# Editing an antibody Fv against acyl carrier protein

The target is acyl carrier protein from Pseudomonadota: MNRVERERIVAFLRERILQRTGLPEARLDNDTPLTDLGIKSVDVVLISGEIEDHFDLEVDPVMMFEYRTVDAVADRLLVLLERA

The starting Fv, numbered sequentially along each chain: VH: EVQLVESGGGLVQPGGSLRLSCAASGFTLSSSIIHWVRQAPGKGLEWVASILSSVDEIYYADSVKGRFTISADTSKNTAYLQMNSLRAEDTAVYYCARLPTGRSESSLGYWGQGTLVTVSS VL: DIQMTQSPSSLSASVGDRVTITCRASQSIYNYLAWYQQKPGKAPKLLIYSANKLASGVPSRFSGSRSGTDFTLTISSLQPEDFATYYCQQTIDLFPTTFGQGTKVEIK

Predicted starting complex, target first:
């Protein structure tokens, strides 16, 4: 709903993904499936924990597989934050 | 309440086939990872296969690849394990489970009661 | 794959004893570990998640701890209903998920 809030979520997700993958920032498209970027299930679980700590949410790691991309995960997180 | 109920176990000859069912209630099966885990008599827990059916993510243990097929029918909220070319070493109680992932309380472990598969001539 | 090594494989204890069971991960899994109890003829039951958090309805005599890659399940005062086999499970790698080989706790 809030464009600034969504932009903050996307920036956070990108930072965590880049940090764990070592990819150059230019190689991380927000609509590319995370599995195509070489992200492993361990990384998904760890990033989910970082999301929980940063946003004070409960996050099932399965959600990141189900939504697949930075953009879709960010949209889902925005919904969860609005309900919280 | 979350519940998983296995069925379809029985006695089968080597080389035979069985289909196990795992009926889920209290949650939407397609948005959870469903695992089949087996336990041979007197032995520990052995992961067999997993499915996240909403995105068709399917994984098998090496010991069952090519012989077992995991699937789901979302309209029935049910997962299946088709077991072909059965061997004596496949004899076990087969559980379906929704296992903890990460540290989330909402994904805490739920196991069915198990269904016994005996492969014997 | 992440290997989970449990010790001991079995132990004998009396009602009232303090019991400890150890599980070692082959690599860092942080606090992503669960403990299960299994009684004969029954499905495993979740006791501990996140290394040290009690699952709902689990008695407070059960506790979990972590030191690096070593994880401990403790039963502070063993009860008759606690004679069972215990398993750990790493919850950080989803495919495959892996279990320790089990620890059987028997009546002395």
């Amino acid at each position: 709903m809030n464009r600034v809030e969504r932009e903050r979520i996307v920036a956070f997700l990108r930072e965590r993904i880049l940090q764990r993958t070592g990819l150059p920032e230019a190689r991380l498209d927000n609509d590319t499936p995370l599995t195509d970027l070489g992200i492993k299930s361990v990384d998904v679980v760890l990033i989910s924990g970082e999301i929980e700590d940063h946003f004070d949410l409960e996050v099932d790691p399965v959600m990141m597989f189900e939504y697949r991309t930075v953009d879709a995960v960010a949209d889902r997180l925005l919904v969860l934050l609005e309900r919280a | 309440e979350v519940q998983l109920v296995e069925s379809g176990g029985g006695l089968v000859q080597p080389g035979g086939s069985l289909r196990l069912s795992c009926a889920a209630s209290g949650f939407t099966l397609s948005s959870s990872i469903i695992h089949w885990v087996r336990q041979a008599p007197g032995k520990g827990l052995e992961w067999v296969a997993s499915i996240l059916s909403s995105v068709d993510e399917i994984y098998y243990a090496d010991s069952v690849k090519g012989r077992f097929t995991i699937s789901a029918d979302t309209s029935k909220n049910t997962a299946y394990l088709q077991m072909n070319s059965l061997r004596a070493e496949d004899t076990a109680v087969y559980y379906c489970a929704r296992l903890p992932t990460g540290r989330s309380e909402s994904s805490l472990g739920y196991w069915g009661q198990g269904t016994l598969v005996t492969v014997s001539s | 794959d992440i290997q989970m090594t449990q010790s001991p494989s079995s132990l004998s204890a009396s009602v009232g004893d303090r019991v400890t069971i150890t599980c070692r991960a082959s690599q860092s899994i942080y606090n992503y570990l669960a403990w299960y109890q299994q009684k004969p003829g029954k499905a495993p039951k979740l006791l501990i998640y996140s290394a040290n958090k009690l699952a709902s309805g689990v008695p407070s005599r059960f506790s979990g701890s972590r030191s690096g890659t070593d994880f401990t399940l403790t039963i502070s005062s063993l009860q008759p209903e606690d004679f069972a086999t215990y398993y750990c499970q790493q919850t950080i790698d989803l495919f495959p998920t892996t279990f320790g080989q089990g620890t059987k706790v028997e009546i002395k």

All structures and binding effects here come from computation, not measurement.

## VH G102->A and VL D93->T

What happens with VH G102->A in CDR-H3 and VL D93->T in CDR-L3?

Predicted affinity decreases sharply, and the starting design stays. The alanine rests against target P61, which glycine only grazes. Threonine keeps the contact with target V42 but loses aspartate's hydrogen bond to target S41, and VL I92 leaves target V45. These losses may outweigh the small gain in packing.

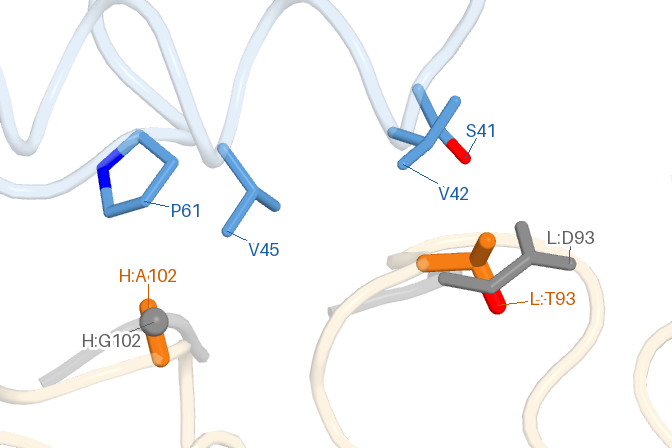
VL D93->T and VH G102->A near target S41, V42, V45 and P61, with old side chains gray, new ones orange and target residues blue. Only one of the repeated predictions is pictured each time, with dashes for its possible hydrogen bonds; the description keeps to bonds found in a majority of the models.

## VL I92->T and VL L94->Y

How does CDR-L3 respond to VL I92->T with VL L94->Y?

Predicted binding is much weaker, so both edits are dropped. The original pair covers target V42, V45, L46 and F65, and the VL L94 backbone hydrogen-bonds to target S41. The variant cannot be placed reliably, so its contacts are unknown. A small polar threonine and a bulky tyrosine plausibly fit this hydrophobic surface less well.

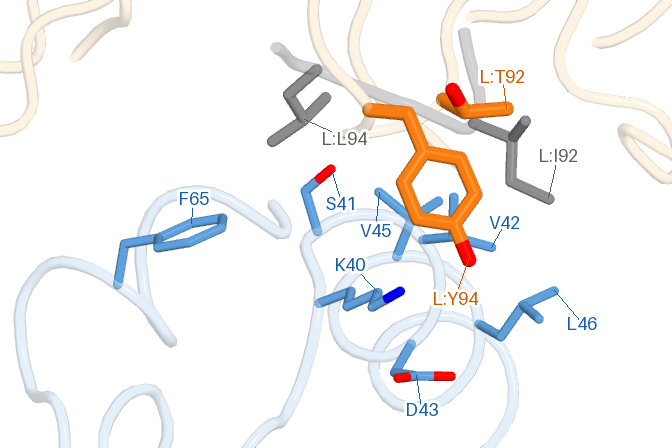
VL I92->T and VL L94->Y, overlaid on the earlier pose near target S41, V42, V45, L46 and F65.

## VH S104->R and VL Y32->I

What follows from VH S104->R in CDR-H3 and VL Y32->I in CDR-L1?

The variant is expected to be a weaker binder and is set aside. Where serine makes only slight contact, arginine forms salt bridges with target E52 and E58 and lies along target residues 58 to 60. Isoleucine meets target V45, as tyrosine does. The contacts do not explain the decline, but they show that added salt bridges need not bring a net gain.

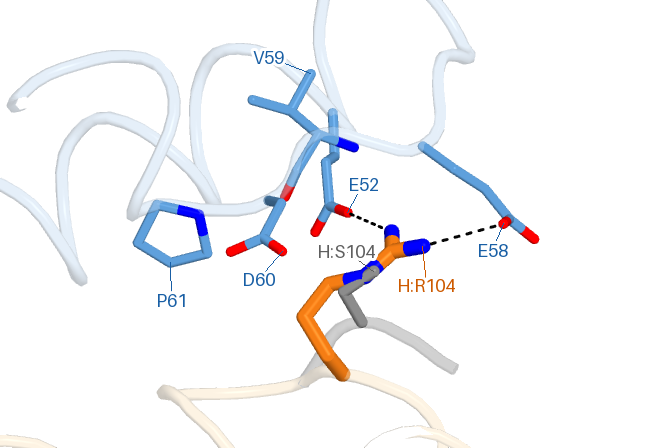
VH S104->R beside target E52, E58, V59 and D60.

## VH L52->A and VH S104->G

What if two side chains shrink, through VH L52->A in CDR-H2 and VH S104->G in CDR-H3?

The pair is predicted to destabilize the complex greatly and is discarded. Leucine lies against target V62 and F65, while serine only skims the target. No dependable pose emerges for the variant, but alanine may be too short to replace leucine's packing, and glycine may loosen its loop.

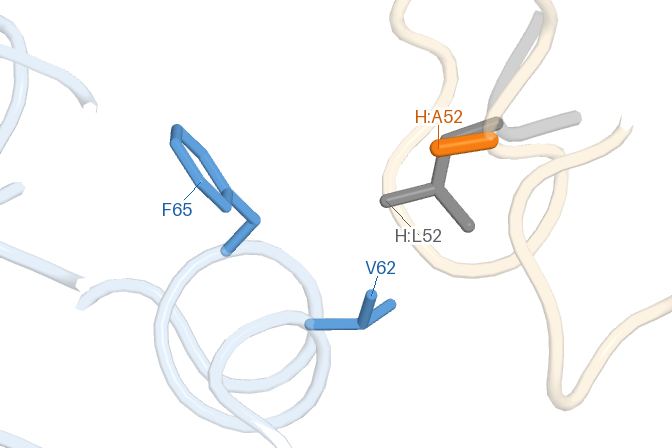
VH L52->A, superimposed on the earlier pose beside target V62 and F65.

## VH S31->L and VH L52->F

What do larger side chains do, with VH S31->L in CDR-H1 and VH L52->F in CDR-H2?

Predicted affinity decreases steeply, and neither edit is kept. VH position 31 loses its hydrogen bond to target E66, which a leucine side chain cannot make. The binder also shifts, so VH position 52 meets target V42 and V45 instead of V62 and F65. VH V55 leaves target E66, and VL F95 leaves target F65. Either the missing bond or the added bulk could drive the move.

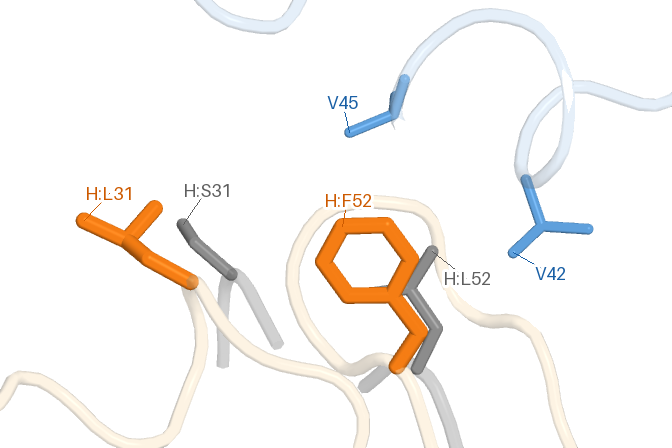
VH L52->F and VH S31->L with target V42 and V45, the old binder overlaid on the new pose.

## VH E57->P and VL T91->S

How does the design fare with VH E57->P in CDR-H2 and VL T91->S in CDR-L3?

Predicted binding is weaker, leaving the start as the best design so far. Proline gives up glutamate's faint contact with target R68, and serine, like threonine, only brushes target V45. Such small contact changes explain little, though proline might strain the CDR-H2 backbone.

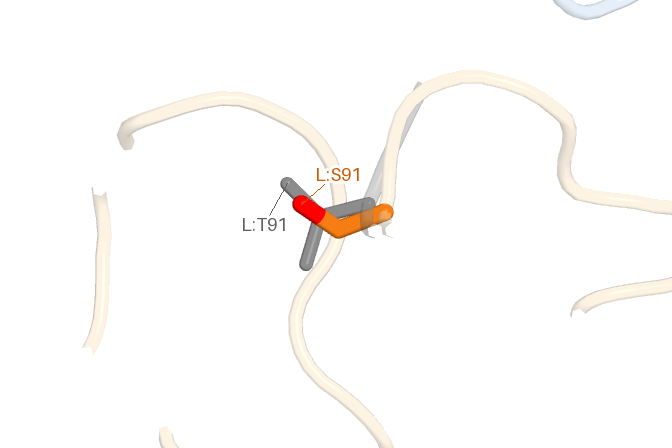
VL T91->S, with no target residue near enough to be drawn.

## VH S106->Y and VL F95->N

What comes of VH S106->Y in CDR-H3 together with VL F95->N in CDR-L3?

This is expected to be a far weaker binder, and it is not carried forward. Beforehand, serine just reaches target E58, and phenylalanine sits against target S41 and F65. The variant's placement is uncertain. Swapping an aromatic ring for a polar amide may cost hydrophobic packing, although the large tyrosine could also contribute.

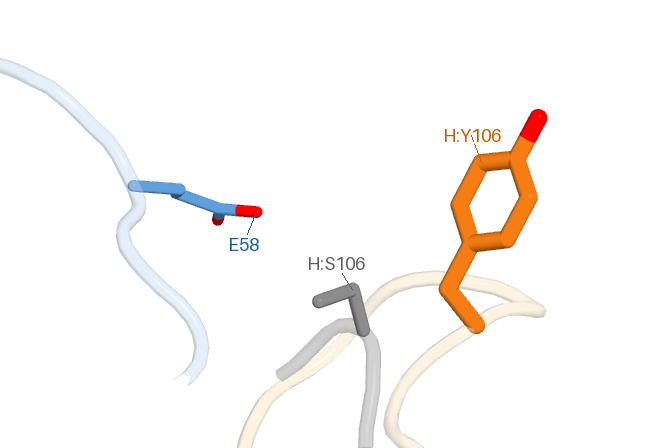
VH S106->Y, overlaid on the earlier pose near target E58.

## VH E57->M and VH E105->P

What happens when two glutamates are replaced, by VH E57->M in CDR-H2 and VH E105->P in CDR-H3?

Predicted affinity increases, making this the best design so far. The glutamates hardly engage the target, whereas methionine settles against target F65 and proline against target E58. VH I33 also gains contact with target F65. In exchange, VH T101 loses its hydrogen bond to target D60, VL L94 leaves target V45, and VL F95 leaves target F65.

Methionine's flexible nonpolar chain suits an aromatic ring, and shedding negative charge may help against an acidic target. This round cannot separate the two edits.

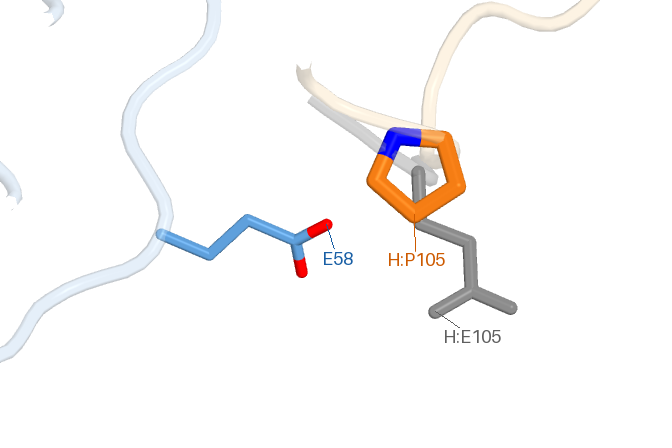
VH E105->P beside target E58.

## VH L52->Y and VL Y30->G

What is the effect of VH L52->Y in CDR-H2 with VL Y30->G in CDR-L1?

The edits are predicted to destabilize the complex and are dropped. The new tyrosine keeps leucine's contacts with target V62 and F65, but not the one leucine now makes with target E66. VH S31 and VH S54 also lose their hydrogen bonds to that glutamate, perhaps displaced by the larger ring. Glycine, meanwhile, gives up the packing of VL Y30 against target L46.

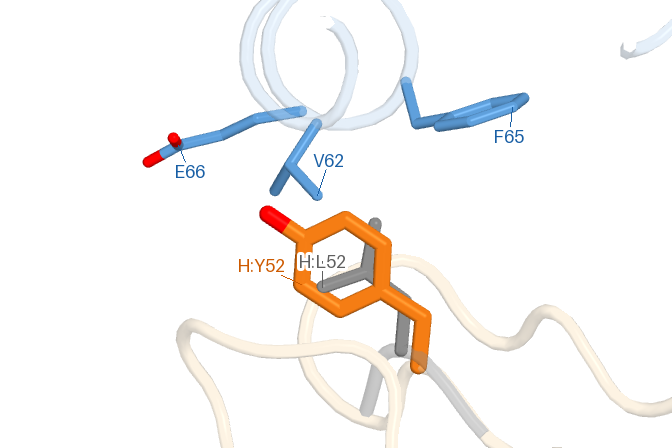
VH L52->Y near target V62, F65 and E66.

## VL Y30->S and VL Y32->W

What if both CDR-L1 tyrosines change, through VL Y30->S and VL Y32->W?

Predicted binding is far weaker, so the tyrosines stay. Tryptophan extends the contact at target V45 to L46 and G49, and VL L94 regains target V45. However, serine no longer holds target L46, and VH S107 loses a hydrogen bond to target D60. Broader contact from VL position 32 apparently cannot offset these losses, or carries a cost of its own.

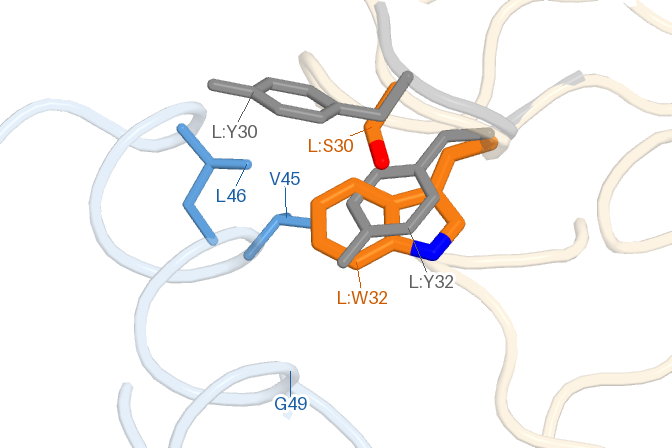
VL Y32->W and VL Y30->S near target V45, L46 and G49.

## VH P105->E and VH L108->H

What does the reversal VH P105->E do alongside VH L108->H, both in CDR-H3?

Predicted affinity is about the same, and the edits are not adopted. Glutamate touches target E58 more lightly than proline, and VH position 108 has no lasting target contact either way. VL L94 regains target V45, while VH I33 leaves target F65 and VH S107 loses its bond to target D60. Since proline seems dispensable, VH M57 probably accounts for more of the earlier gain, though the histidine clouds the comparison.

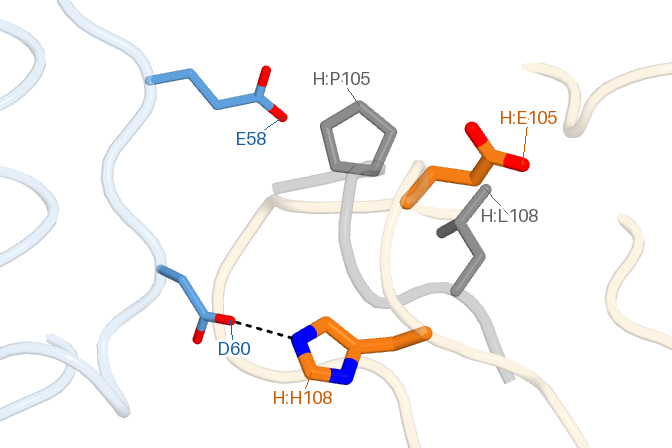
VH P105->E and VH L108->H with target E58 and D60.

## VH S54->G and VH G102->N

How do VH S54->G in CDR-H2 and VH G102->N in CDR-H3 play out?

Predicted binding is essentially unchanged, so the best design so far stands. Unlike the glycine it replaces, asparagine lies firmly against target P61 and hydrogen-bonds to the backbone of target V59. Further bonds join VH T101 to target D60 and VL Y32 to the backbone of target V45. Target E66, however, loses its bond from VH S54 and its packing with VH L52 and V55. The gains and losses may cancel.

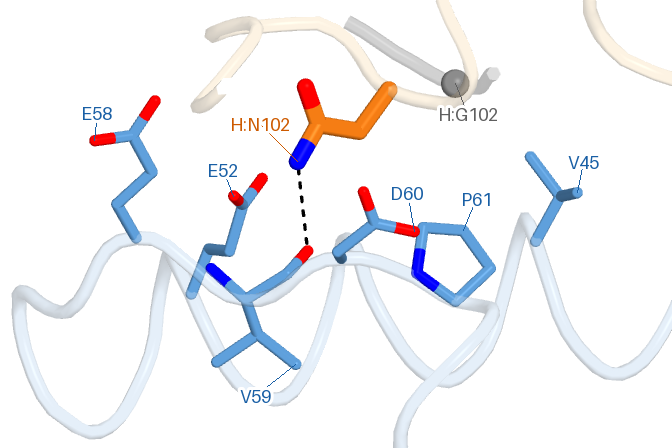
VH G102->N near target V45, V59, D60 and P61.

## VH S106->K and VL P96->V

What results from VH S106->K in CDR-H3 and VL P96->V in CDR-L3?

The pair is predicted to stabilize the complex, and both edits join the best design so far. Their own contacts do not explain why. Serine grazes target E58 and D60, lysine grazes only the former, and neither proline nor valine holds the target.

Elsewhere, VH T101 recovers its bond to target D60 and VL L94 gains target V45 and P61, although VH I33 and L52 leave target F65 and VH L52 also leaves target E66. Lysine may complement the nearby acids at a distance, and valine may let CDR-L3 settle differently.

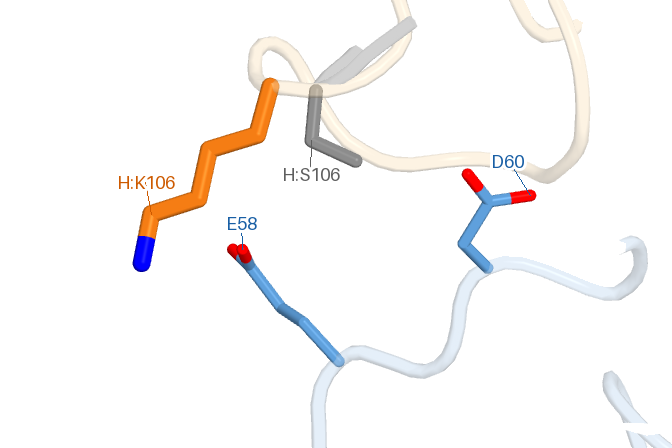
VH S106->K near target E58 and D60.

## VH S104->N and VL I92->V

What do the conservative edits VH S104->N in CDR-H3 and VL I92->V in CDR-L3 bring?

Predicted affinity decreases, and both are rejected. Serine by now hydrogen-bonds to target E58, whereas asparagine only brushes target E52 and E58. Valine keeps target V42 and adds L46, and VH T101 gains target P61, but the VL L94 backbone loses its bond to target S41. The lost bonds seem to matter more than the added packing.

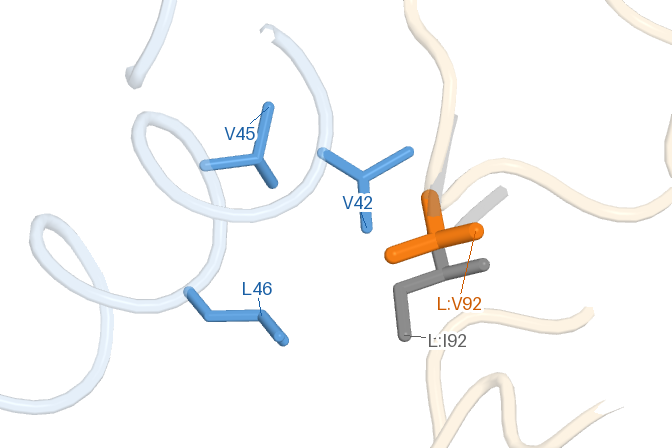
VL I92->V beside target V42, V45 and L46.

## VL Y30->L and VL F95->N

What happens when two rings are replaced, by VL Y30->L in CDR-L1 and VL F95->N in CDR-L3?

The result is expected to be a weaker binder, so both rings remain. In the best design so far, tyrosine rests on target L46 and phenylalanine is back against target F65. Their replacements scarcely reach those partners, and VH S54 loses its bond to target E66. The rings probably supply reach and nonpolar surface that the smaller residues lack.

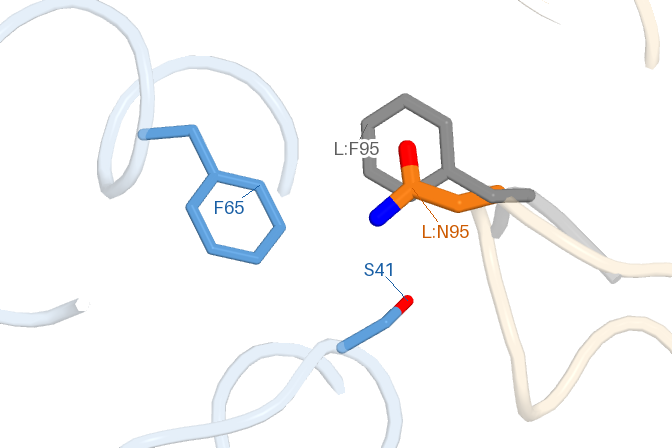
VL F95->N near target S41 and F65.

## VH V55->D and VL Y30->M

How does the complex respond to VH V55->D in CDR-H2 and VL Y30->M in CDR-L1?

Predicted binding is weaker, and neither edit is retained. Aspartate contacts target F65 more fully than valine does, but VH S31 and S54 lose their bonds to target E66, possibly because the new negative charge repels it. Methionine makes only glancing contact with target L46, where tyrosine sits firmly.

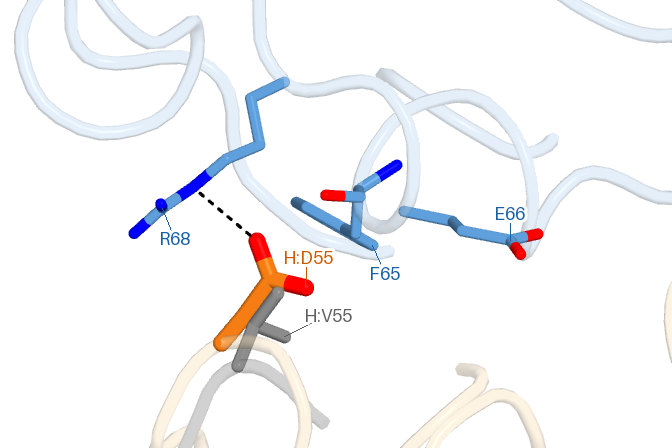
VH V55->D near target F65, E66 and R68.

## VH E57->M, VH E105->P, VH S106->K and VL P96->V together

The best design overall carries these four edits. Its predicted binding is much stronger than the starting design's, and its interface is modelled with confidence.

Its sequence is: VH: EVQLVESGGGLVQPGGSLRLSCAASGFTLSSSIIHWVRQAPGKGLEWVASILSSVDMIYYADSVKGRFTISADTSKNTAYLQMNSLRAEDTAVYYCARLPTGRSPKSLGYWGQGTLVTVSS VL: DIQMTQSPSSLSASVGDRVTITCRASQSIYNYLAWYQQKPGKAPKLLIYSANKLASGVPSRFSGSRSGTDFTLTISSLQPEDFATYYCQQTIDLFVTTFGQGTKVEIK

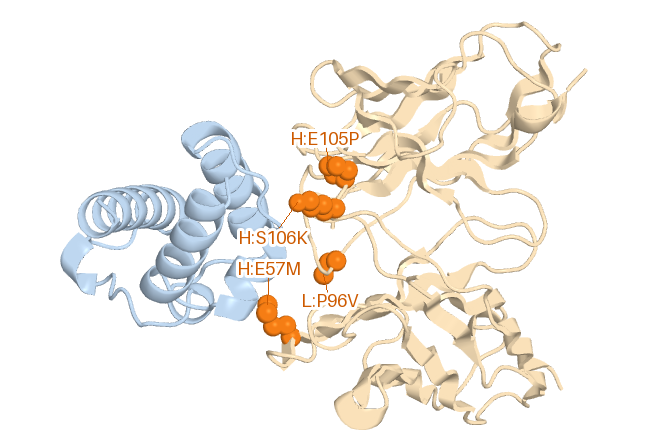
The whole final complex, with the target pale blue, the binder pale orange and side chains that differ from the start as orange spheres.

## What does this target want from a binder?

The predictions favor hydrophobic cover on two helical patches. Target V42, V45 and L46 take aromatic VL Y30 and Y32 and aliphatic VL I92 and L94. Target V62 and F65 take aliphatic VH I33 and L52, flexible VH M57 and aromatic VL F95, with VL L94 bridging the patches.

Around these, they favor short hydrogen-bonding side chains: VH S31 and S54 for target E66, VH T101 for target D60, VH S104 for target E58, and VL D93, with the VL L94 backbone, for target S41. VH R103, never edited, supplies salt bridges to target E52 and D53, and both gains accompany a more positive net charge on VH.

The predictions argue against losing the ring at VL Y30 or F95, replacing VH L52 with alanine or an aromatic residue, and placing an acid near target E66. Because every round pairs two edits, these preferences remain inferences, and a new contact is best weighed against whatever is lost elsewhere.